# Antibody replacements at the DUF2703 interface

The target is a DUF2703 domain-containing protein.

Target sequence: MQISFLYFEGCPNSDSALKLLKEVLSEKNIKDDIDIIKIESQEDAYRYKFLGSPSIHINGKDIEKERRDDEPLYGCRVYKTIDGYSGIPSREMILYAINEALIQ

Starting antibody Fv, numbered sequentially along each chain: VH: EVQLVESGGGLVQPGGSLRLSCAASGFTSDVYADHWVRQAPGKGLEWVASIFPAIGQISYADSVKGRFTISADTSKNTAYLQMNSLRAEDTAVYYCARSVLDPEGSPGPYYALHYWGQGTLVTVSS VL: DIQMTQSPSSLSASVGDRVTITCRASQSISSYLAWYQQKPGKAPKLLIYSASTLQSGVPSRFSGSRSGTDFTLTISSLQPEDFATYYCQQWNGFGKLTFGQGTKVEIK

Co-folded model of the target and the binder:
Amino acid sequence: MQISFLYFEGCPNSDSALKLLKEVLSEKNIKDDIDIIKIESQEDAYRYKFLGSPSIHINGKDIEKERRDDEPLYGCRVYKTIDGYSGIPSREMILYAINEALIQ
Amino acid sequence: EVQLVESGGGLVQPGGSLRLSCAASGFTSDVYADHWVRQAPGKGLEWVASIFPAIGQISYADSVKGRFTISADTSKNTAYLQMNSLRAEDTAVYYCARSVLDPEGSPGPYYALHYWGQGTLVTVSS
Amino acid sequence: DIQMTQSPSSLSASVGDRVTITCRASQSISSYLAWYQQKPGKAPKLLIYSASTLQSGVPSRFSGSRSGTDFTLTISSLQPEDFATYYCQQWNGFGKLTFGQGTKVEIK
């Protein structure tokens, strides 16, 4: 599967989100490389369909299915998780997107 | 009903310090950012600082960086602005404002200043 | 840093007039622009967020639009209570938040 991690320079959440992504991939025994993409402008955000920092794409699709049509944003991202709001996605969001990709 | 109430303004000499408080009440959203915005007499709005606790973001205007510190006590639903090394040009009405990410149950962040306090006057004068 | 250039700085208008105020961003900000109304001695009040979405309780004579980095606030038929100063604002949840310089709308 194709895995991309997208962020902007100075994002306070990019390191922890990338660490979580790596942990989930390891637990699922997924050995595909992570393509790290630095977003540097609103133009980049449009080009990569970036919904804010940090973002994770699997097979070119954002892990939040319901937001895939949202307008791209060069800015911060907030995730609504079962435990409340966070600057990083939940483990469950990443797992859902991985499982979706494995079934396809 | 939601409310933001500033306090801690007053008269202070150059080089002095003040601490402003912004007490929030009646809010049901648990994700928000708090801001300090000031307005000098007869002038426009000038952003001072923002804090976004859920994502760990703090930012400052260049004119106050190193002198002012924004903080929040989320358990008291209160934001603070510690103002040190005050200058005459810091004289203004200081508003607190709150961005809520889901103001009407809508998905996604909107990054506007949805709610404002009444303001507190800070006068820096010899 | 993003600069917001607001124009005009002031205008005179009569009740019933159509009023248009513009803000230009120095770079793309998507649709993350808000408009505020401020009356003398009062705190600003949010009118429009996300460039074109009307805040709850704001009269429908107010509207916002976007064309690229140009943003417009329109008052379709000016009312006596609309004489105020208007500000645009951008912020993306990160970094610096920026206001336009303001537009004072005065009675003619």

All structures and binding changes described here are predictions rather than measurements.

## Loops facing target Phe8, Glu71, Val78 and Tyr85

The first mutant, heavy p.Asp102Met/light p.Phe94Ile, is predicted to be deleterious relative to the parent, meaning the best design so far. Heavy Asp102 in CDR-H3 has no stable partner, whereas light Phe94 in CDR-L3 rests against target Phe8, Gly10 and Cys76. Losing that ring may matter, but the mutant cannot be placed reliably.

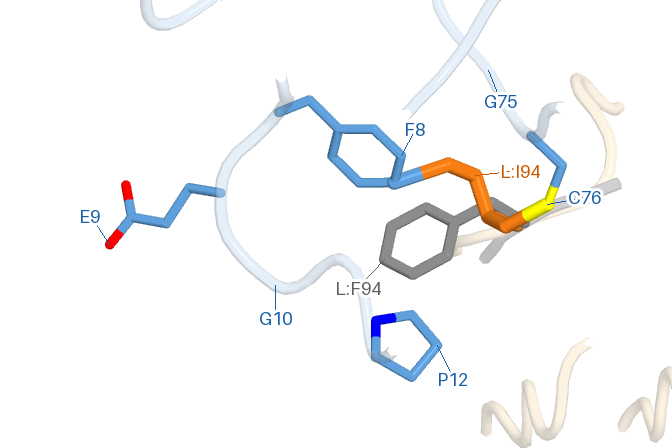
Light p.Phe94Ile, with the old side chain gray, the new one orange, and target residues including Phe8, Gly10 and Cys76 blue. Here and below, any dashes link polar atoms that lie close in one sampled model; the text follows the consensus of the predictions, so the two can differ.

Heavy p.Phe52Glu/p.Leu101Phe gives a large predicted loss. Heavy Phe52 in CDR-H2 covers target Val78, which heavy Leu101 in CDR-H3 only grazes. No dependable pose emerges; a carboxylate plausibly suits this nonpolar spot poorly, though either replacement could be responsible.

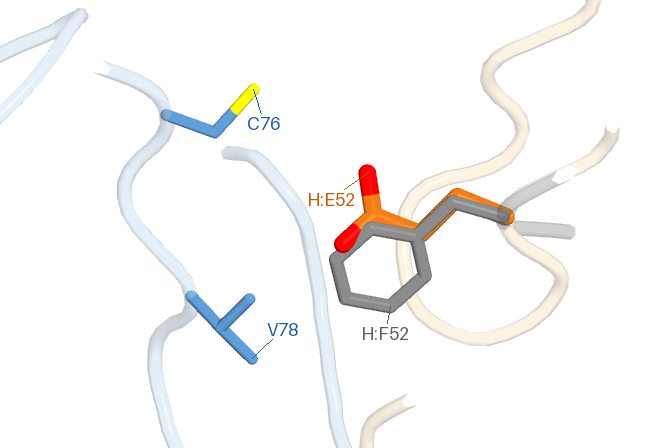
Heavy p.Phe52Glu beside target Cys76 and Val78.

Light p.Ser31Arg is predicted to be neutral. This CDR-L1 residue trades a hydrogen bond to target Glu71 for packing and a salt bridge with it. The charge pair apparently offers no net advantage, and serine stays.

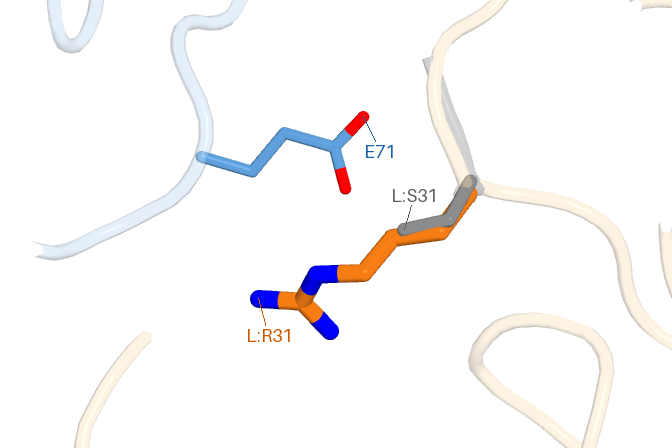
Light p.Ser31Arg with target Glu71.

Heavy p.Asp30Tyr/light p.Tyr32His leaves predicted binding about the same and is not kept. Heavy position 30 in CDR-H1 still lies against target Tyr85, and light position 32 in CDR-L1 against target Leu73, so the new rings seem adequate substitutes.

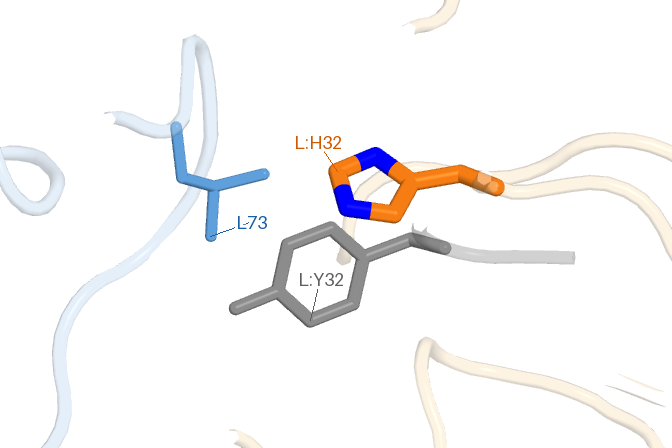
Light p.Tyr32His with target Leu73.

Heavy p.Val31Phe/p.Ala54Gln is expected to hurt. The larger CDR-H1 residue keeps target Tyr85 and reaches Val78, while glutamine in CDR-H2 gives up alanine's faint contact with target Tyr85, Ser86 and Gly87. The contacts do not clearly explain the loss.

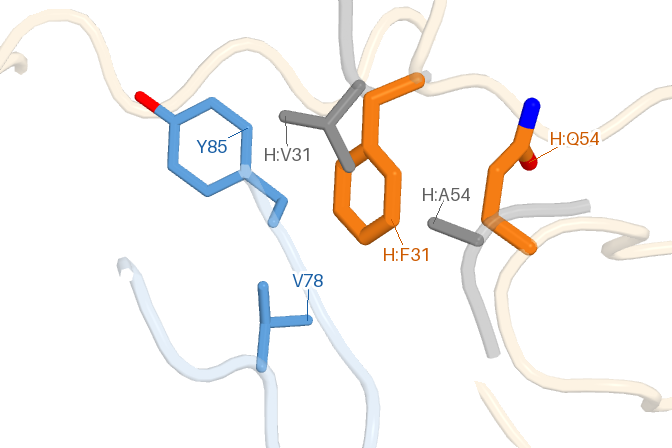
Heavy p.Val31Phe/p.Ala54Gln near target Val78 and Tyr85.

Heavy p.Asp102Tyr/light p.Ser30Asp is far inferior by the score. In the parent, heavy Asp102 is unengaged, while light Ser30 in CDR-L1 touches target Gln42 and hydrogen-bonds to Glu71. Aspartate could repel that glutamate, although the mutant's placement is too uncertain to tell.

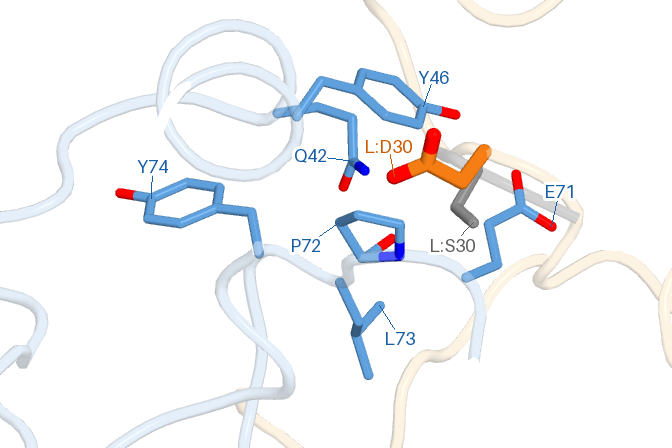
Light p.Ser30Asp, overlaid on the parent's pose, near target Gln42, Tyr46 and Glu71.

Heavy p.Leu101Ile/light p.Asn92Trp is predicted to impair binding severely. Heavy Leu101 only skims target Val78, but light Asn92 in CDR-L3 lies against target Gly75 and hydrogen-bonds to the backbone of Tyr74 and Cys76. Tryptophan may be too bulky for so close a fit, though no trustworthy pose confirms it.

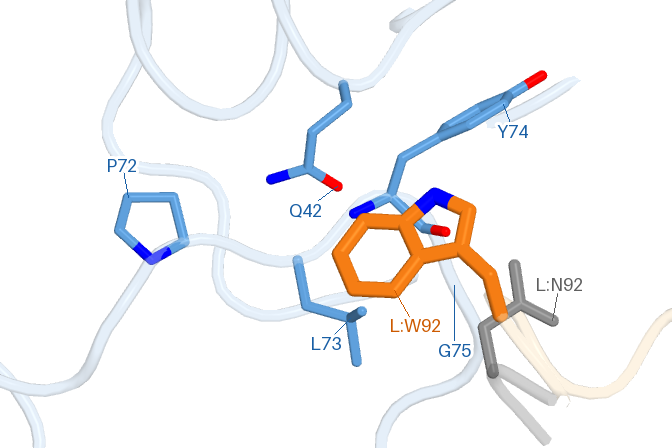
Light p.Asn92Trp, overlaid on the parent's pose, near target Leu73, Tyr74 and Gly75.

## CDR-L1 beside target Glu71

Light p.Ser30Gly gives a large predicted gain and becomes the parent. Glycine surrenders the hydrogen bond to target Glu71 and only brushes Gln42, Tyr46 and Glu71. Its neighbours, however, engage more fully: light Ser31 adds a hydrogen bond from its backbone to target Glu71, and light Tyr32 packs against that glutamate and bonds to its backbone. Having no side chain and more backbone freedom, glycine probably lets the loop settle closer.

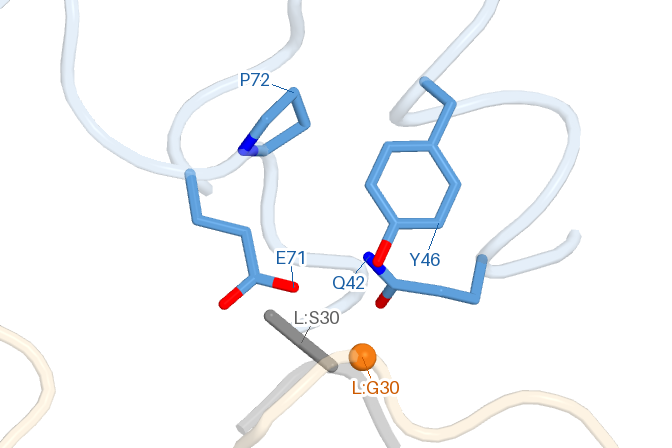
Light p.Ser30Gly with target Gln42, Tyr46, Glu71 and Pro72.

## CDR-H2 and CDR-H3 along target Cys76 to Gly87

Heavy p.Tyr111Phe is expected to make little difference and is set aside. The CDR-H3 ring still contacts target Leu73 but loses its hydrogen bond to the Cys76 backbone, suggesting that the hydroxyl is dispensable.

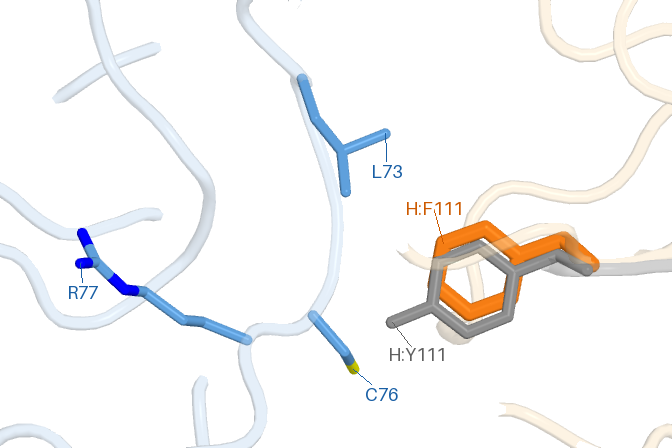
Heavy p.Tyr111Phe near target Leu73, Cys76 and Arg77.

Heavy p.Ile55Asn/p.Gln57Tyr is predicted to be strongly deleterious. Heavy position 55 in CDR-H2 keeps its backbone hydrogen bond to target Asn13 but no longer packs against Cys76 and Gly87. Heavy Tyr57 reaches target Cys76, whereas glutamine only grazed Pro12. Losing isoleucine's nonpolar surface is a plausible cause, but is not tested alone.

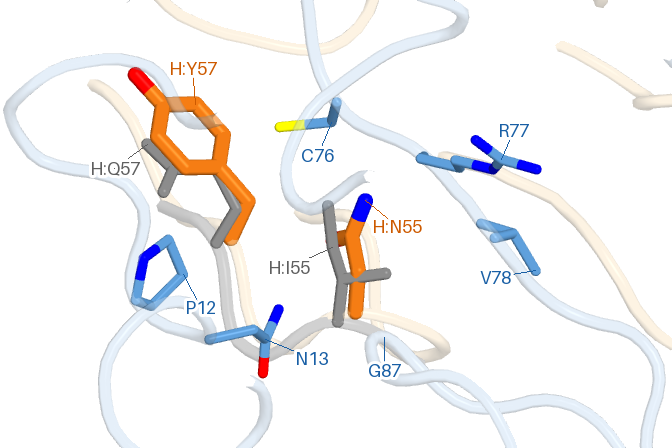
Heavy p.Ile55Asn/p.Gln57Tyr with target Pro12, Asn13, Cys76 and Gly87.

On its own, heavy p.Asp102Tyr is inferior by the score. In the current parent, the aspartate packs against target Tyr85 and hydrogen-bonds to it. Tyrosine meets target Val78 instead, while heavy Asp30 loses its packing with target Tyr85 and light Tyr32 with target Glu71. The new hydrophobic contact apparently cannot repay these losses.

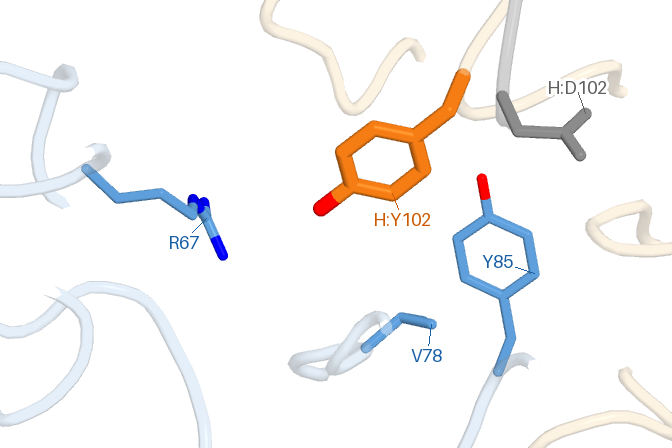
Heavy p.Asp102Tyr among target Arg67, Val78 and Tyr85.

## CDR-L1 and CDR-H3 near target Gln42, Glu71 and Lys80

Heavy p.Gly105Lys/light p.Tyr32Leu brings a predicted loss. The CDR-H3 backbone at position 105 switches its hydrogen bonding from target Lys80 and Tyr85 to Arg67, as heavy Pro103 and Glu104 pick up target Val78 and Lys80. Light Leu32 retains target Leu73 but not Glu71, and light Ser31 loses its backbone bond to that glutamate. A looser hold there may outweigh the added packing.

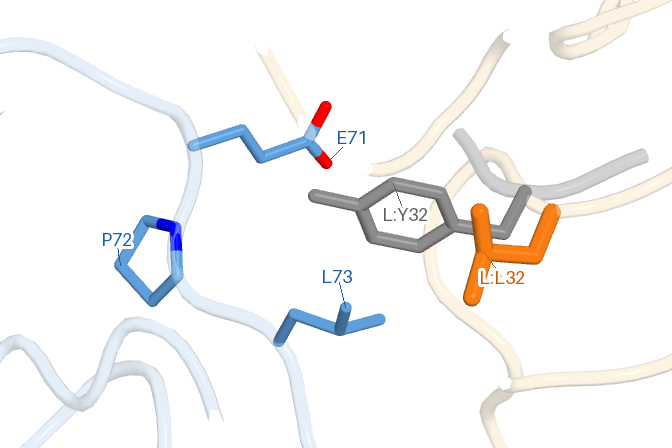
Light p.Tyr32Leu with target Glu71, Pro72 and Leu73.

Light p.Gly30Met is expected to hurt greatly. Glycine sits just within reach of target Gln42, Tyr46 and Glu71, and with methionine the complex has no reliable arrangement. This fits the inference that a side chain here obstructs the loop's approach.

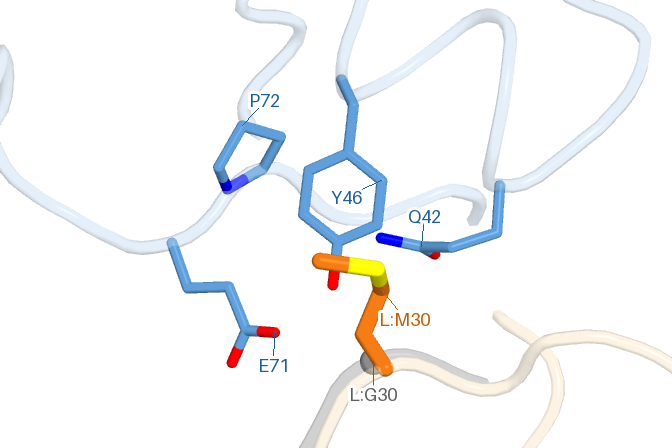
Light p.Gly30Met, overlaid on the parent's pose, near target Gln42, Tyr46 and Glu71.

For light p.Ile29His/p.Gly30Gln, the predicted loss is large. Histidine lies against target Gln42 and Glu43, where isoleucine hardly reached Gln42, but the new glutamine finds no lasting partner. Light Ser28 leaves target Gln42, and light Ser31 stops hydrogen-bonding to target Glu71, although light Phe94 gains target Tyr74 and Gly75. Filling light position 30 may again be disturbing the loop.

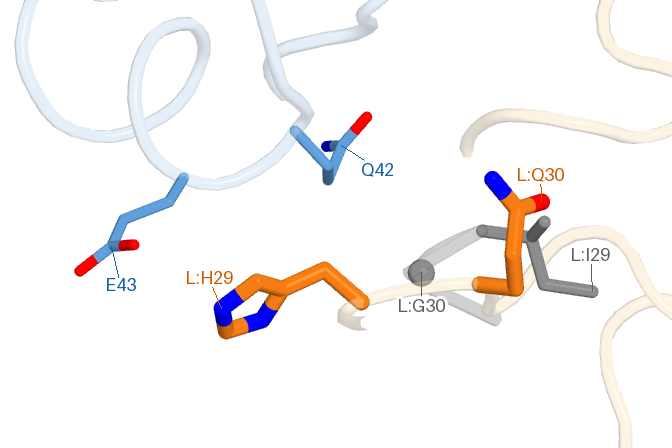
Light p.Ile29His/p.Gly30Gln near target Gln42 and Glu43, with the parent overlaid on the mutant's pose.

## Around target Phe8, Pro12 and Arg67

Heavy p.Gln57Met/light p.Phe94Lys is predicted to improve binding, and both replacements pass into the parent. Methionine turns a marginal contact with target Pro12 into packing against Pro12 and Cys76. Lysine keeps target Phe8 and exchanges Gly10 and Cys76 for Tyr74 and Gly75, while light Tyr32 adds a hydrogen bond to the target Pro72 backbone. Long, flexible side chains may follow this largely nonpolar surface well, but neither can be credited alone.

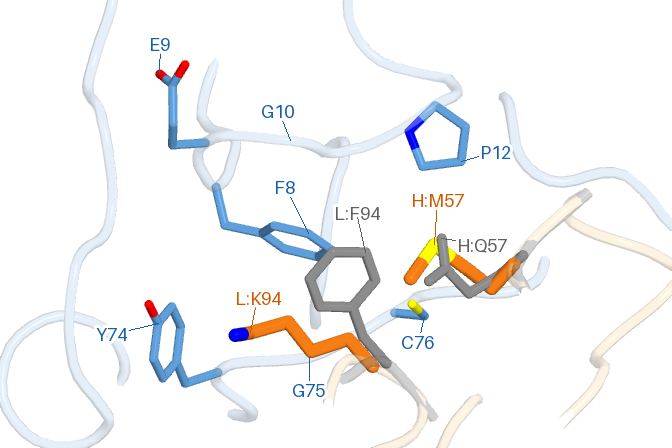
Heavy p.Gln57Met/light p.Phe94Lys with target Phe8, Pro12, Tyr74, Gly75 and Cys76.

Heavy p.Gly108Thr/light p.Ser52Thr is predicted to be beneficial and is carried forward. In CDR-H3, threonine hydrogen-bonds to target Arg67, which glycine scarcely reached, although heavy Asp30 loses its packing against target Tyr85. Light position 52 in CDR-L2 has no persistent contact before or after. The new bond is the likelier explanation, but the replacements are not separated.

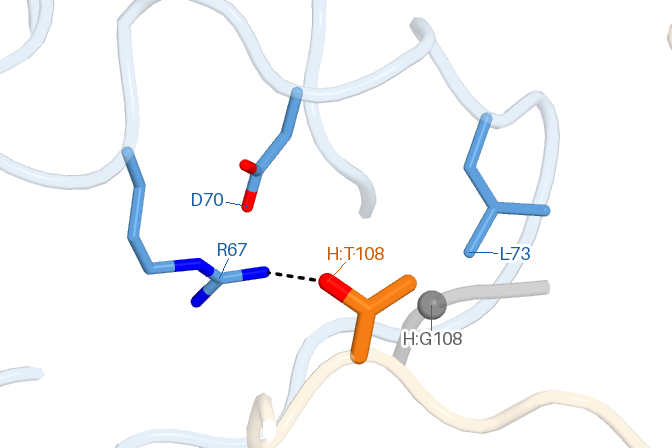
Heavy p.Gly108Thr near target Arg67, Asp70 and Leu73.

## The whole interface

The best design combines heavy p.Gln57Met/p.Gly108Thr with light p.Ser30Gly/p.Ser52Thr/p.Phe94Lys. It is far superior to the start by the score, and its interface is confidently modelled.

Final sequence: VH: EVQLVESGGGLVQPGGSLRLSCAASGFTSDVYADHWVRQAPGKGLEWVASIFPAIGMISYADSVKGRFTISADTSKNTAYLQMNSLRAEDTAVYYCARSVLDPEGSPTPYYALHYWGQGTLVTVSS VL: DIQMTQSPSSLSASVGDRVTITCRASQSIGSYLAWYQQKPGKAPKLLIYSATTLQSGVPSRFSGSRSGTDFTLTISSLQPEDFATYYCQQWNGKGKLTFGQGTKVEIK

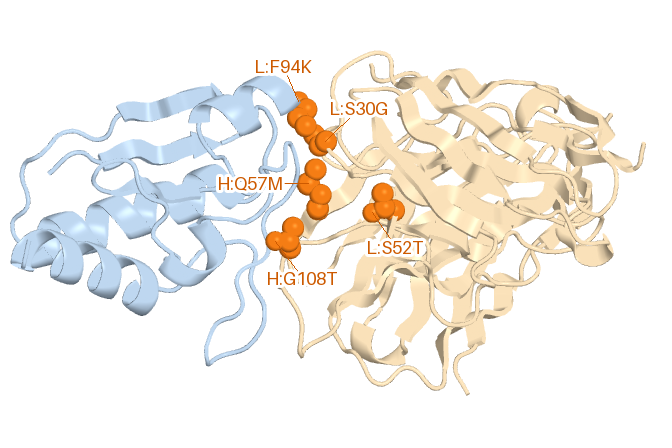
The final complex, with the target pale blue, the antibody pale orange and side chains that differ from the start as orange spheres.

The predictions most clearly favor a CDR-L1 fitted closely around target Glu71. That means glycine at light 30, a hydrogen-bond donor at light 31 and tyrosine at light 32, which also reaches target Pro72 and Leu73. Light Arg66, a framework residue never varied, supplies a salt bridge to the same glutamate.

Over target Pro12, Cys76 and Val78, they favor nonpolar side chains: heavy Phe52, Ile55 and Met57. Nearby, light Lys94 lies along target Phe8 and Tyr74 and bonds to the Glu9 backbone. Compact polar residues appear to suit heavy 108, facing target Arg67, and light 92, where asparagine ends up bonding to target Gln42. These preferences rest on paired replacements and are less certain.

The predictions argue against a side chain at light 30 and tyrosine at heavy 102. More tentatively, they disfavor charged or polar residues at heavy 52 and 55, leucine at light 32 and bulk at light 92.